# Reshaping a three-helix minibinder against gamma-glutamylcyclotransferase

The target is a gamma-glutamylcyclotransferase from Eubacteriales. The surface covered by the binder centers on Leu20 and Phe24 of the target. Around them lie Ile15, Gln16 and Gly19 on one helix, Pro23 in the adjoining loop, the strand residues Leu26 and Arg65, Trp97 in another loop, and a second helix carrying Val69, Asp70 and Arg73. It is a largely greasy surface with a charged edge.

Target sequence: MAERYYLAYGSNLNIQQMGLRCPFALPIGTVQLHGYELVFKGSKTGSYLTIQEREDSSVPAAVWRVTSVDEARLDRYEGYPRFYYKKPVEVNVLDRWQEKNRILTAFVYVMREYRPYGLPSPEYVEVCRKGYMDFDLDLGELGKALERTREEMRKNERG

The binder is a 66-residue minibinder that meets this surface mainly with its second and third helices and the loop between them. Both the structures and the binding outcomes below were estimated by computation, the outcomes from predicted interface scores, and nothing has been measured.

Starting binder sequence: MSILEKMIKFLKKALETDDPEDEEKYMRLFLENQATYAIENPIDESDPDIKEVIRLADELSEKLKQ

The two are predicted to dock like this:
């Protein structure tokens, strides 16, 4: 079974949740994904984190090593390919187990761009906040994502 | 007890308890063993203990949503 690298920027930063979703995944380390920014988008049933291209921005994220079993489970949780799609990214991660930087190709889930901006539930935000704490990421970035989403929603207001 | 057997044990204990502090404790113990297992072992999907971990993880995930 081939193993792959998965880049998480949302609720799958939460190690407890990820440990049950993907029982054989291994956290490798953290990165900044350059050229993207965080926003919340979704559907009538809820809004969730996604990334969108932004030349001068970056997204804090974690790299997981996942098995094919884990990836199949992730695909189900993410509603791949209809809700999120996958794309490859190259990252330079400090591998916590080898204690050295590694250049890896990882896949990242991206929500379909046509999905509307929307605010997440408090419960979803708390899961993501715990994930940020689990990986010692800057919680300010999550707050910026919320504010950016509110701004985008105001721009789309029809009066 | 093997690492995989410990993972199964702690998932079962987390499922069986009504005490939130014990549930969190057993979840933490599961996660510690999970990381050790993942570093050292390739995954054999035909192994009944691997299947049991997956089954129990799903069951615990459903319990925690309630």
């Amino acid at each position: 079974m081939a193993e792959r690298y998965y880049l998480a920027y949302g609720s799958n930063l939460n190690i407890q949740q990820m440990g049950l979703r993907c029982p054989f995944a291994l956290p490798i380390g953290t990165v900044q994904l350059h050229g993207y920014e965080l926003v919340f988008k979704g559907s009538k049933t809820g809004s969730y984190l996604t990334i969108q291209e932004r030349e001068d921005s970056s997204v804090p994220a974690a790299v997981w090593r996942v098995t094919s079993v884990d990836e199949a489970r992730l695909d189900r949780y993410e509603g791949y390919p209809r809700f999120y799609y996958k794309k490859p990214v190259e990252v330079n991660v400090l591998d916590r187990w080898q204690e050295k930087n590694r250049i890896l190709t990882a896949f990242v889930y991206v929500m379909r761009e046509y999905r509307p901006y929307g605010l997440p539930s408090p419960e979803y935000v708390e899961v993501c906040r715990k994930g940020y704490m689990d990986f010692d990421l800057d919680l300010g970035e999550l707050g910026k994502a919320l504010e950016r989403t509110r701004e985008e929603m105001r721009k789309n207001e029809r009066g | 007890m093997s690492i995989l057997e410990k993972m199964i044990k702690f998932l079962k204990k987390a499922l069986e308890t009504d005490d939130p502090e014990d549930e969190e404790k057993y979840m933490r113990l599961f996660l510690e063993n999970q990381a050790t297992y993942a570093i050292e072992n390739p995954i054999d999907e035909s192994d009944p203990d691997i299947k049991e971990v997956i089954r129990l993880a799903d069951e615990l995930s459903e319990k925690l949503k309630q």

## A38D+I39V+D58Y

The first step changed two neighbors on helix 2 and one residue on helix 3. In the starting design, the parent here, binder Ala38 sat against the target's Leu26 and made a backbone hydrogen bond to Arg65. Ile39 covered Leu26 and Trp97, and Asp58 formed a salt bridge with Arg73.

With A38D+I39V+D58Y, the predicted affinity of the binder for the target fell steeply, and the parent was kept. The model no longer placed the binder reliably, so no new contacts can be read. One likely factor is that Tyr58 has no negative charge to offer Arg73, though the three swaps cannot be separated.

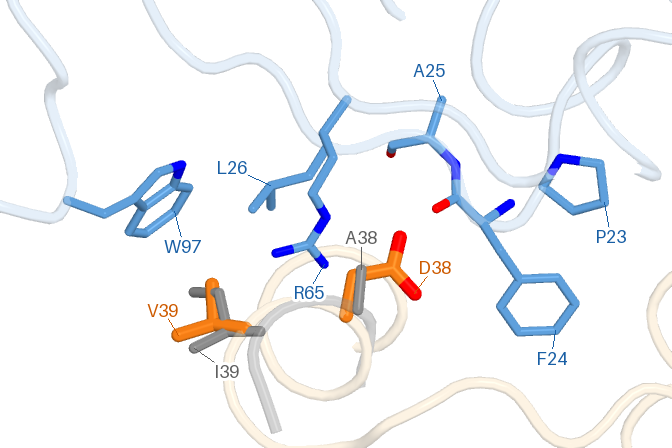
Close-up of A38D and I39V, with the old side chains in gray, the new ones in orange and the target's residues, including Leu26, Arg65 and Trp97, in blue. Throughout, dashed lines are the polar contacts of just the one model drawn; a bond that most other predictions lack is treated as absent in the text.

## Q34Y+E45R+I54V

Binder Gln34, on helix 2, touched the target's Pro23 and hydrogen-bonded to the backbone of Gly19 and Pro23. Glu45, in the loop, lay against Met1 and Val69, while Ile54, on helix 3, rested on Phe24.

Predicted binding to the target, given Q34Y+E45R+I54V, dropped sharply, leaving the parent in place. Again the interface could not be modelled with confidence. Tyr34 is much bulkier than Gln and may have crowded a closely packed spot, but the other two swaps could share the blame.

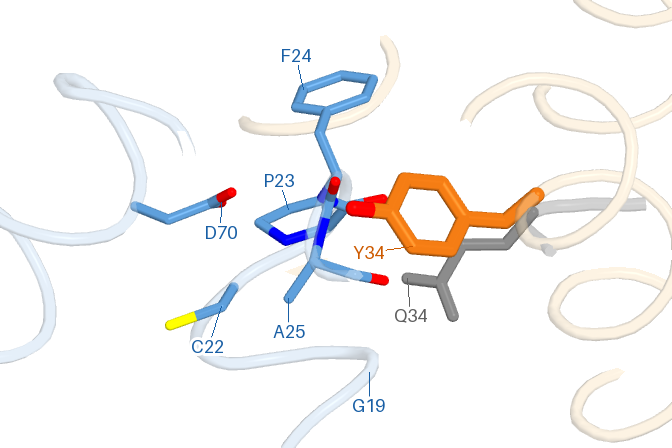
Close-up of Q34Y, the variant laid onto the earlier design's pose, with the target's Gly19, Pro23 and Phe24 among the residues drawn.

## L11Q+I39L+A57Y

Leu11 on helix 1 made only slight contact with the target's Leu20. Ile39 covered Leu26 and Trp97, and Ala57, on helix 3, sat directly on Leu20.

Honestly, the L11Q+I39L+A57Y mutant looked like a large step backward in the predictions. The parent stood. No dependable arrangement emerged at any of the three positions. The large ring of Tyr57, where a small Ala had fitted, is a plausible source of crowding, although this step did not test it alone.

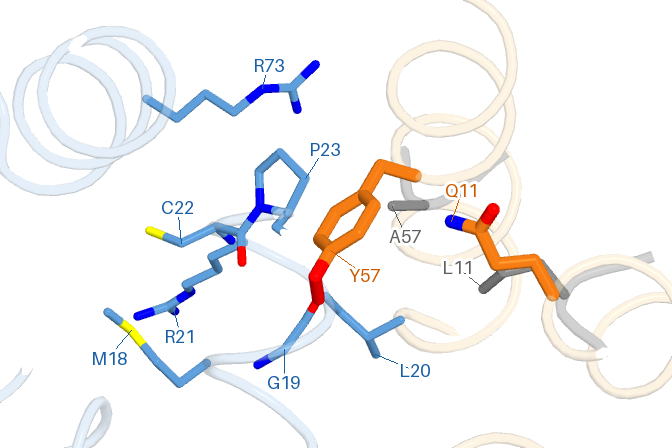
Close-up of A57Y and L11Q, with the target's Gly19, Leu20, Pro23 and Arg73 among the residues drawn.

## Q34Y+I50E+D58P

This step returned to Gln34, with its bonds to the target's Gly19 and Pro23 backbone, and to Asp58, the partner of Arg73. It also altered Ile50, a helix 3 residue resting on Phe24.

Q34Y+I50E+D58P was predicted to weaken binding to the target greatly, so the parent did not change. The model gave no trustworthy contacts. Glu50 would put a charge beside greasy Phe24, probably a poor match, but Pro58 also removes a charge and can disturb a helix.

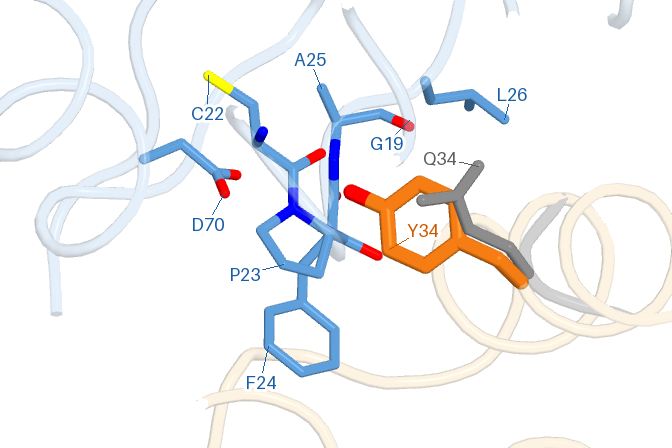
Close-up of Q34Y, the variant laid onto the earlier design's pose, with the target's Gly19, Pro23, Phe24 and Leu26 among the residues drawn.

## L31P+Q34M+I39L

All three swaps fell on helix 2. Leu31 lightly touched the target's Ile15, Gln16 and Gly19, Gln34 held the Gly19 and Pro23 backbone, and Ile39 covered Leu26 and Trp97.

With L31P+Q34M+I39L, the predicted affinity of the binder for the target fell, and the parent was retained. The binder shifted in the model. Pro31 now pressed against Gly19, but Met34 and Leu39 lost lasting contact with the target, as did Tyr37, Ala38 and Ser61. Proline's tendency to disrupt helices may explain the shift.

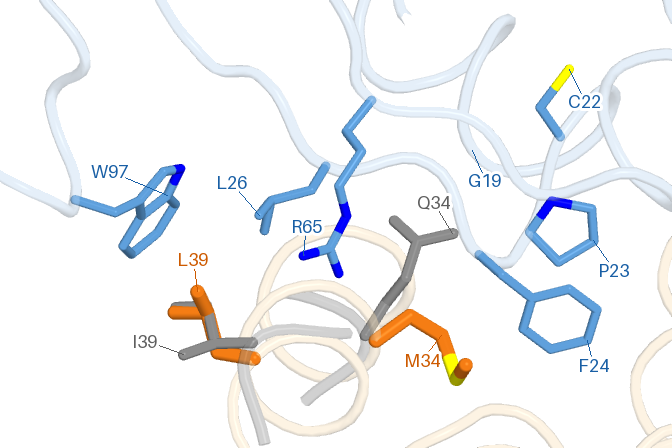
Close-up of Q34M and I39L, with the target's Gly19, Pro23, Leu26 and Trp97 among the residues drawn.

## A35G

Here a single swap was tested. Ala35, on helix 2, just reached the target's Leu26 and Trp97.

Predicted binding to the target, given A35G, dropped, and the parent carried on. Gly35 kept a faint contact with Leu26 and lost the one with Trp97. The likely reason is simply size: Gly has no side chain with which to cover these greasy residues.

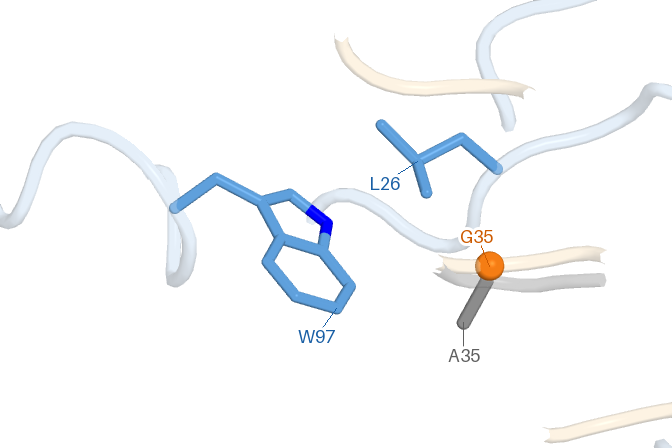
Close-up of A35G beside the target's Leu26 and Trp97.

## M27Q+L60F+L64F

Met27 on helix 2 lay across the target's Gln16 and Leu20. From helix 3, Leu60 covered Leu20, while Leu64 only grazed Gln16 and Leu20.

Honestly, the M27Q+L60F+L64F mutant looked like a large step backward by prediction, and the parent held. Gln27 kept both neighbors and even gained a hydrogen bond to Gln16, and Phe60 stayed on Leu20. Phe64, however, lost steady contact, and Tyr37 and Ala38 let go of Phe24 and Leu26. The two larger rings may have pushed the helices out of register, but the contacts do not settle which swap was responsible.

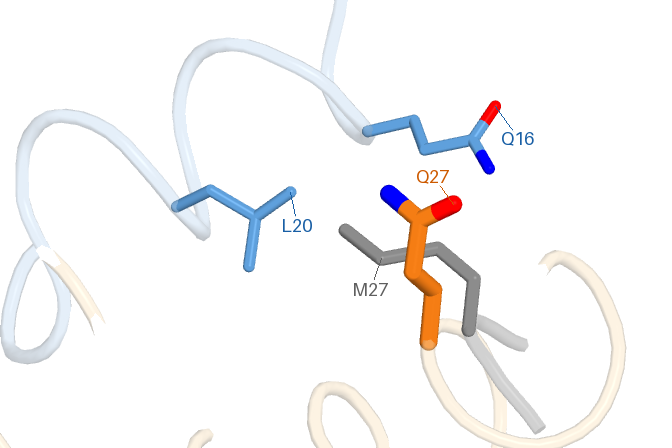
Close-up of M27Q beside the target's Gln16 and Leu20.

## L31P+E45K+D58W

Leu31 made light contact with the target's first helix, Glu45 lay against Met1 and Val69, and Asp58 was paired with Arg73.

L31P+E45K+D58W was predicted to weaken binding to the target by a wide margin. The parent remained, and the variant's interface could not be modelled reliably. Trp58 cannot replace the charge that Asp offered Arg73, which may account for part of the loss.

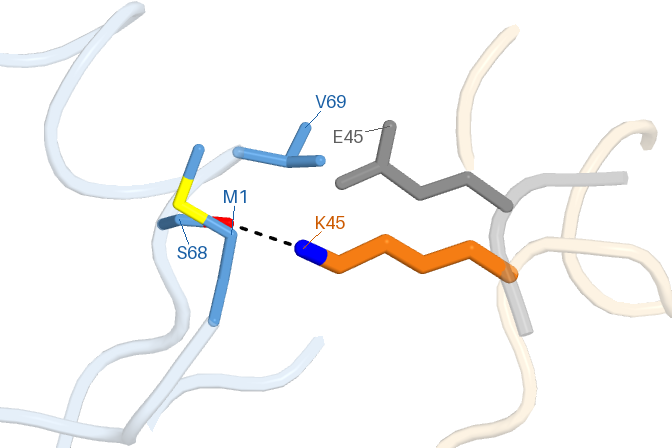
Close-up of E45K near the target's Met1, Ser68 and Val69.

## L31E+V53M+L60V

Leu31 was changed again, along with two greasy residues of helix 3: Val53, which touched the target's Phe24, and Leu60, which touched Leu20.

With L31E+V53M+L60V, the affinity of the binder for the target was predicted to stay where it was, so the parent was not replaced. Glu31 settled on Gln16, Met53 reached Pro23 as well as Phe24, and Val60 kept Leu20. Ile43 lost Thr67. Greasy side chains of different shapes seem acceptable at 53 and 60.

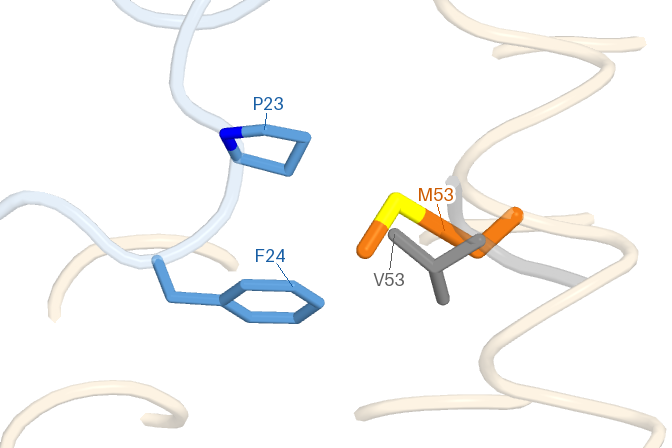
Close-up of V53M beside the target's Pro23 and Phe24.

## D58L

This step isolated position 58, where Asp formed its salt bridge with the target's Arg73.

Predicted binding to the target, given D58L, dropped sharply, and the parent was kept. Leu58 only brushed Leu20, Arg73 and Tyr77. New contacts from Leu4 and Met7 to Phe24, and from Ala57 to Pro23, did not make up for it. An uncharged Leu cannot form the salt bridge, the most likely reason for the loss.

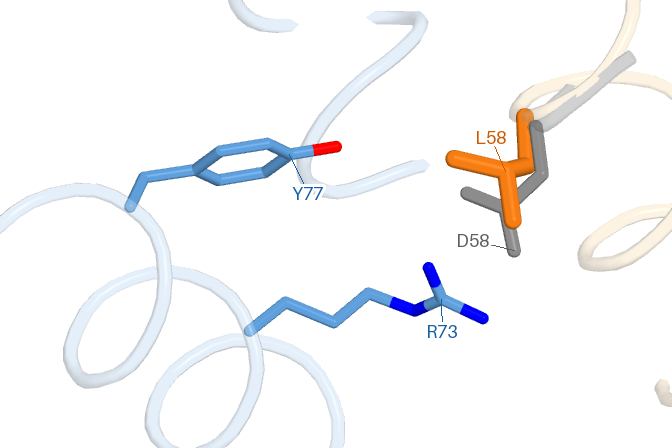
Close-up of D58L near the target's Arg73 and Tyr77.

## A57F+D58Y+L60E

Three nearby positions on helix 3 changed together. Ala57 and Leu60 both sat on the target's Leu20, with Asp58 bridging to Arg73.

Honestly, the A57F+D58Y+L60E mutant looked like a large step backward in the computed ranking. The parent stayed, and no contacts could be assigned with confidence. The lost negative charge at 58 fits the result of D58L, while bulk at 57 and charge at 60 may have added to the damage.

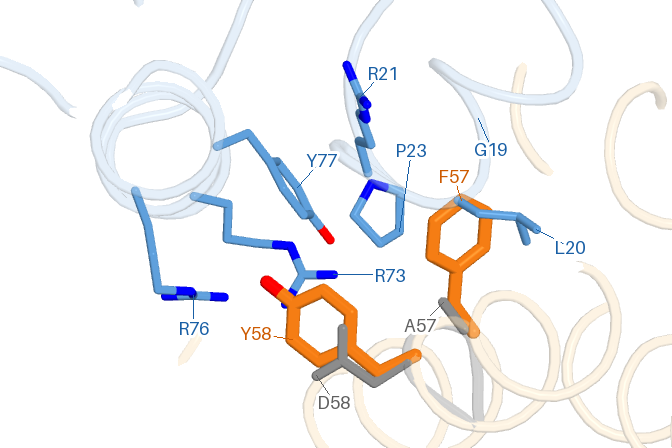
Close-up of A57F and D58Y, the variant laid onto the earlier design's pose, with the target's Leu20, Pro23 and Arg73 among the residues drawn.

## I54Y

Ile54, on helix 3, touched only Phe24 of the target. This swap was made alone.

I54Y was predicted to strengthen binding to the target, and it became the new parent. Tyr54 spread over Pro23, Phe24, Val69, Asp70 and Arg73, with hydrogen bonds to Thr67 and Asp70. Leu4 and Met7 also came onto Phe24. Tyr probably suited this mixed patch because it is both aromatic and able to hydrogen-bond.

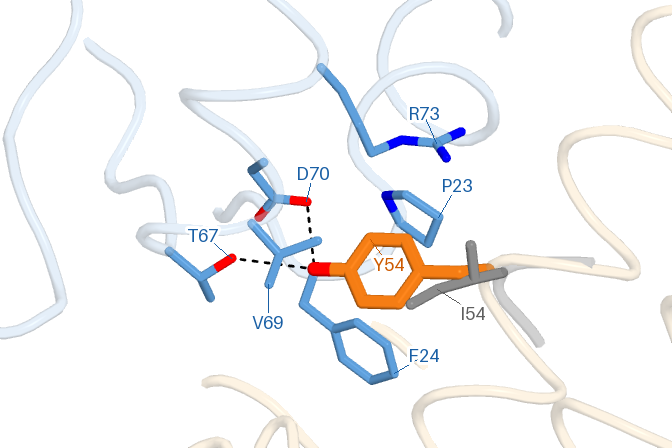
Close-up of I54Y, with the target's Phe24, Thr67, Val69, Asp70 and Arg73 among the residues drawn.

## E45P

In the new parent, loop residue Glu45 hydrogen-bonded to the target's Thr67 and Ser68, including the backbone of Ser68 and Val69, and lay against Val69.

With E45P, the affinity of the binder for the target was predicted to stay where it was, and the parent was unchanged. Pro45 only grazed Val69, and Tyr54 lost its packing against Asp70. Proline cannot replace the side-chain hydrogen bonds of Glu, yet their loss cost little, which suggests they contributed little.

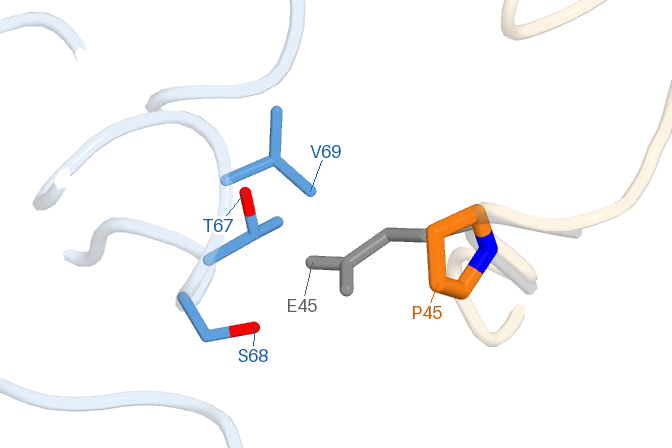
Close-up of E45P near the target's Thr67, Ser68 and Val69.

## M7R+I39L+Y54G

Met7 on helix 1 touched the target's Phe24, Ile39 covered Leu26 and Trp97, and Tyr54 made its broad set of contacts around Phe24 and Asp70.

Predicted binding to the target, given M7R+I39L+Y54G, stayed level, and the parent was retained. Arg7 bonded to the backbone of Pro23, and Leu39 kept both its neighbors. Gly54 held only a backbone hydrogen bond to Arg73. Phe30, Leu31 and Gln34 gained contacts elsewhere, which may have offset the loss of the Tyr ring.

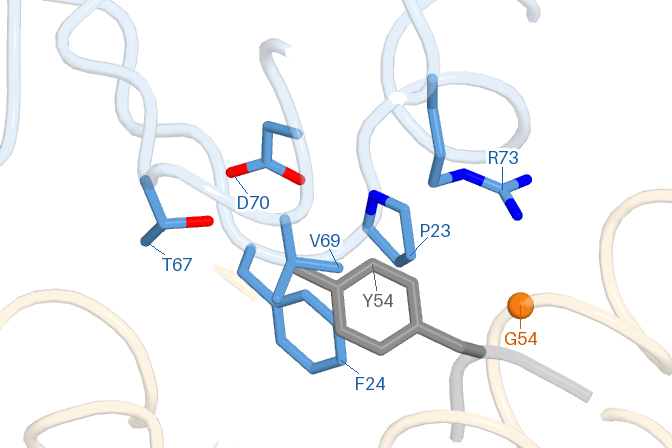
Close-up of Y54G, with the target's Phe24, Thr67, Asp70 and Arg73 among the residues drawn.

## Q34G+I39R+I43V

Gln34 touched Pro23 of the target and bonded to its backbone. Ile39 covered Leu26 and Trp97, and Ile43, in the loop, rested on Phe24 and Thr67.

Honestly, the Q34G+I39R+I43V mutant looked like an improvement in the predictions, and all three swaps were carried forward. Gly34 barely met Pro23 and Phe24, whereas Arg39 and Val43 kept their predecessors' neighbors. Phe30 moved onto Gly19 and Pro23, and Leu31 onto Gly19. The smaller residue at 34 may have made room for this, but the gain belongs to the set.

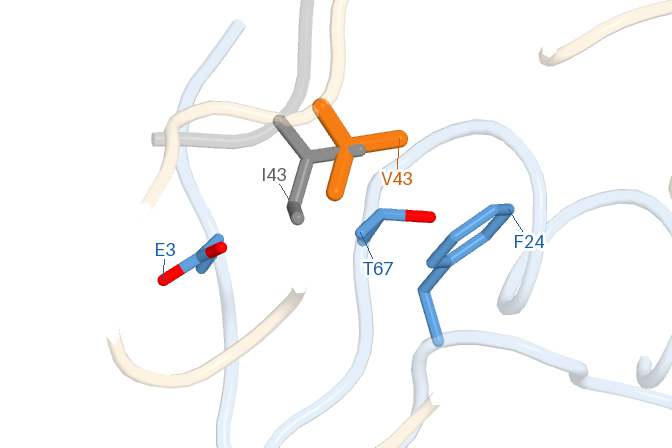
Close-up of I43V near the target's Glu3, Phe24 and Thr67.

## L31I+A35W+L60V

Leu31 now touched the target's Gly19, Ala35 just reached Leu26, and Leu60 lay on Leu20.

L31I+A35W+L60V was predicted to strengthen binding to the target, and the triple swap became the parent. Ile31 covered Ile15 and Gln16, Val60 stayed on Leu20, and Trp35 spanned Ile15, Leu26, Pro27 and Trp97. The broad aromatic surface of Trp probably helped on this greasy patch, in keeping with the loss seen for the smaller Gly, but the three swaps were not separated.

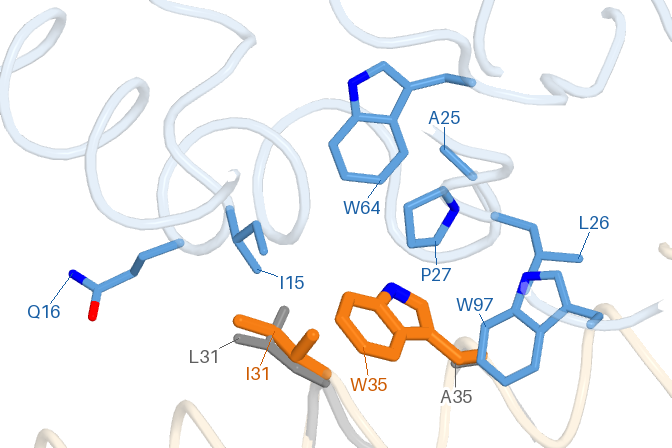
Close-up of A35W and L31I, with the target's Ile15, Gln16, Leu26, Pro27 and Trp97 among the residues drawn.

## F30Y+I31F+D44S

Phe30 lay against the target's Gly19 and Pro23, and Ile31 against Ile15 and Gln16. Asp44, in the loop, had no lasting contact.

With F30Y+I31F+D44S, the predicted affinity of the binder for the target stayed where it was, so the parent continued. Tyr30 gained a hydrogen bond to the Gly19 backbone but lost Pro23. Phe31 kept both its neighbors, and Ser44 remained free of the target. The polar gain and the lost packing may have balanced.

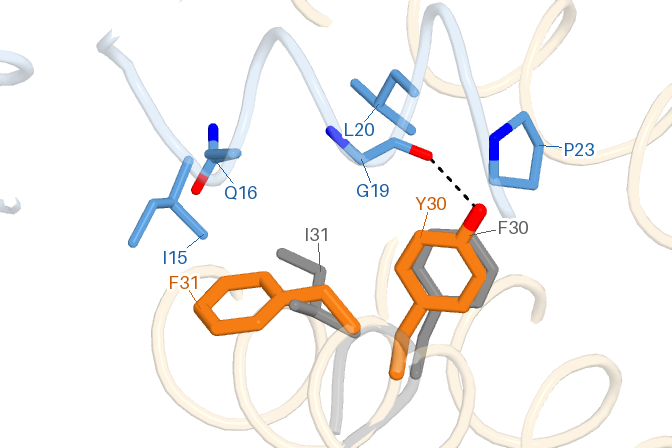
Close-up of F30Y and I31F, with the target's Ile15, Gln16, Gly19 and Pro23 among the residues drawn.

## K13L+M27G+S61F

Lys13, on helix 1, had no steady contact with the target. Met27 covered Gln16 and Leu20, and Ser61, on helix 3, touched Leu20.

Predicted binding to the target, given K13L+M27G+S61F, stayed level, and the parent was not replaced. Leu13 still made no contact and Gly27 lost those of Met, but Phe61 stayed on Leu20, while Phe30 and Ile31 picked up Leu20 and Gly19. These greasy contacts may have made up for the missing Met.

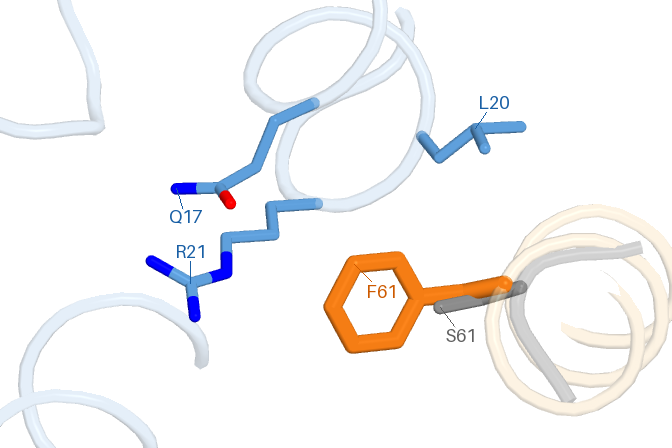
Close-up of S61F near the target's Gln17, Leu20 and Arg21.

## The best design

The best design overall was the parent formed at L31I+A35W+L60V, which also carried I54Y and Q34G+I39R+I43V. It was predicted to bind far better than the starting design, with a confidently modelled interface.

Final binder sequence: MSILEKMIKFLKKALETDDPEDEEKYMRLFIENGWTYARENPVDESDPDIKEVYRLADEVSEKLKQ

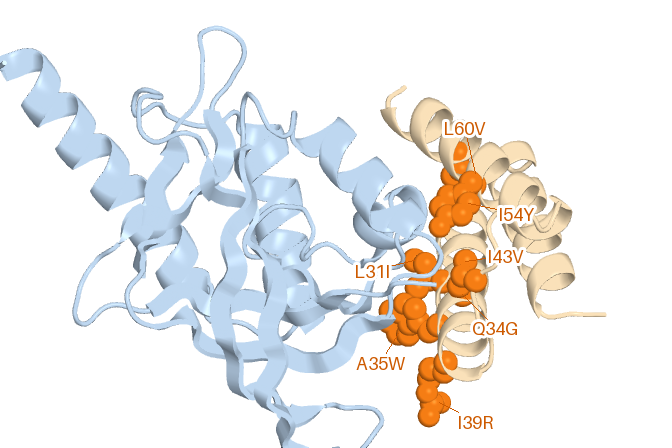
The whole final complex, with the target in pale blue, the binder in pale orange and the side chains that differ from the start as orange spheres.

## What this target wants from a binder

The predictions favor a greasy core around the target's Leu20 and Phe24. In the final model, Met27, Ala57, Val60 and Ser61 covered Leu20, while Leu4, Met7, Tyr37, Val43, Ile50, Val53 and Tyr54 gathered on Phe24. Position 60 accepted Leu or Val; Phe and Glu appeared there only in sets that fell sharply. Position 57 is best kept small, since both sets with a large aromatic there failed badly in the predictions, though never in isolation.

The clearest requirement is a negative charge at 58 to face Arg73. Every set without Asp58 fell sharply, and D58L did so alone. At 54, Tyr was better than Ile when tested singly, although a Gly there was tolerated alongside two other swaps, so Tyr looks helpful rather than essential.

On helix 2, the predictions favor a broad side chain at 35 to cover Leu26 and Trp97: Gly alone was worse, and Trp came with a gain shared by two other swaps. Position 34 appears to prefer little bulk, as Tyr and Met came with losses and Gly with a gain, always in company. Position 31 accepted several side chains, but both sets with Pro lost ground, so proline is best avoided there. Position 39 can carry Arg over Leu26 and Trp97, and position 45 seems forgiving, since Pro cost nothing noticeable when tested alone.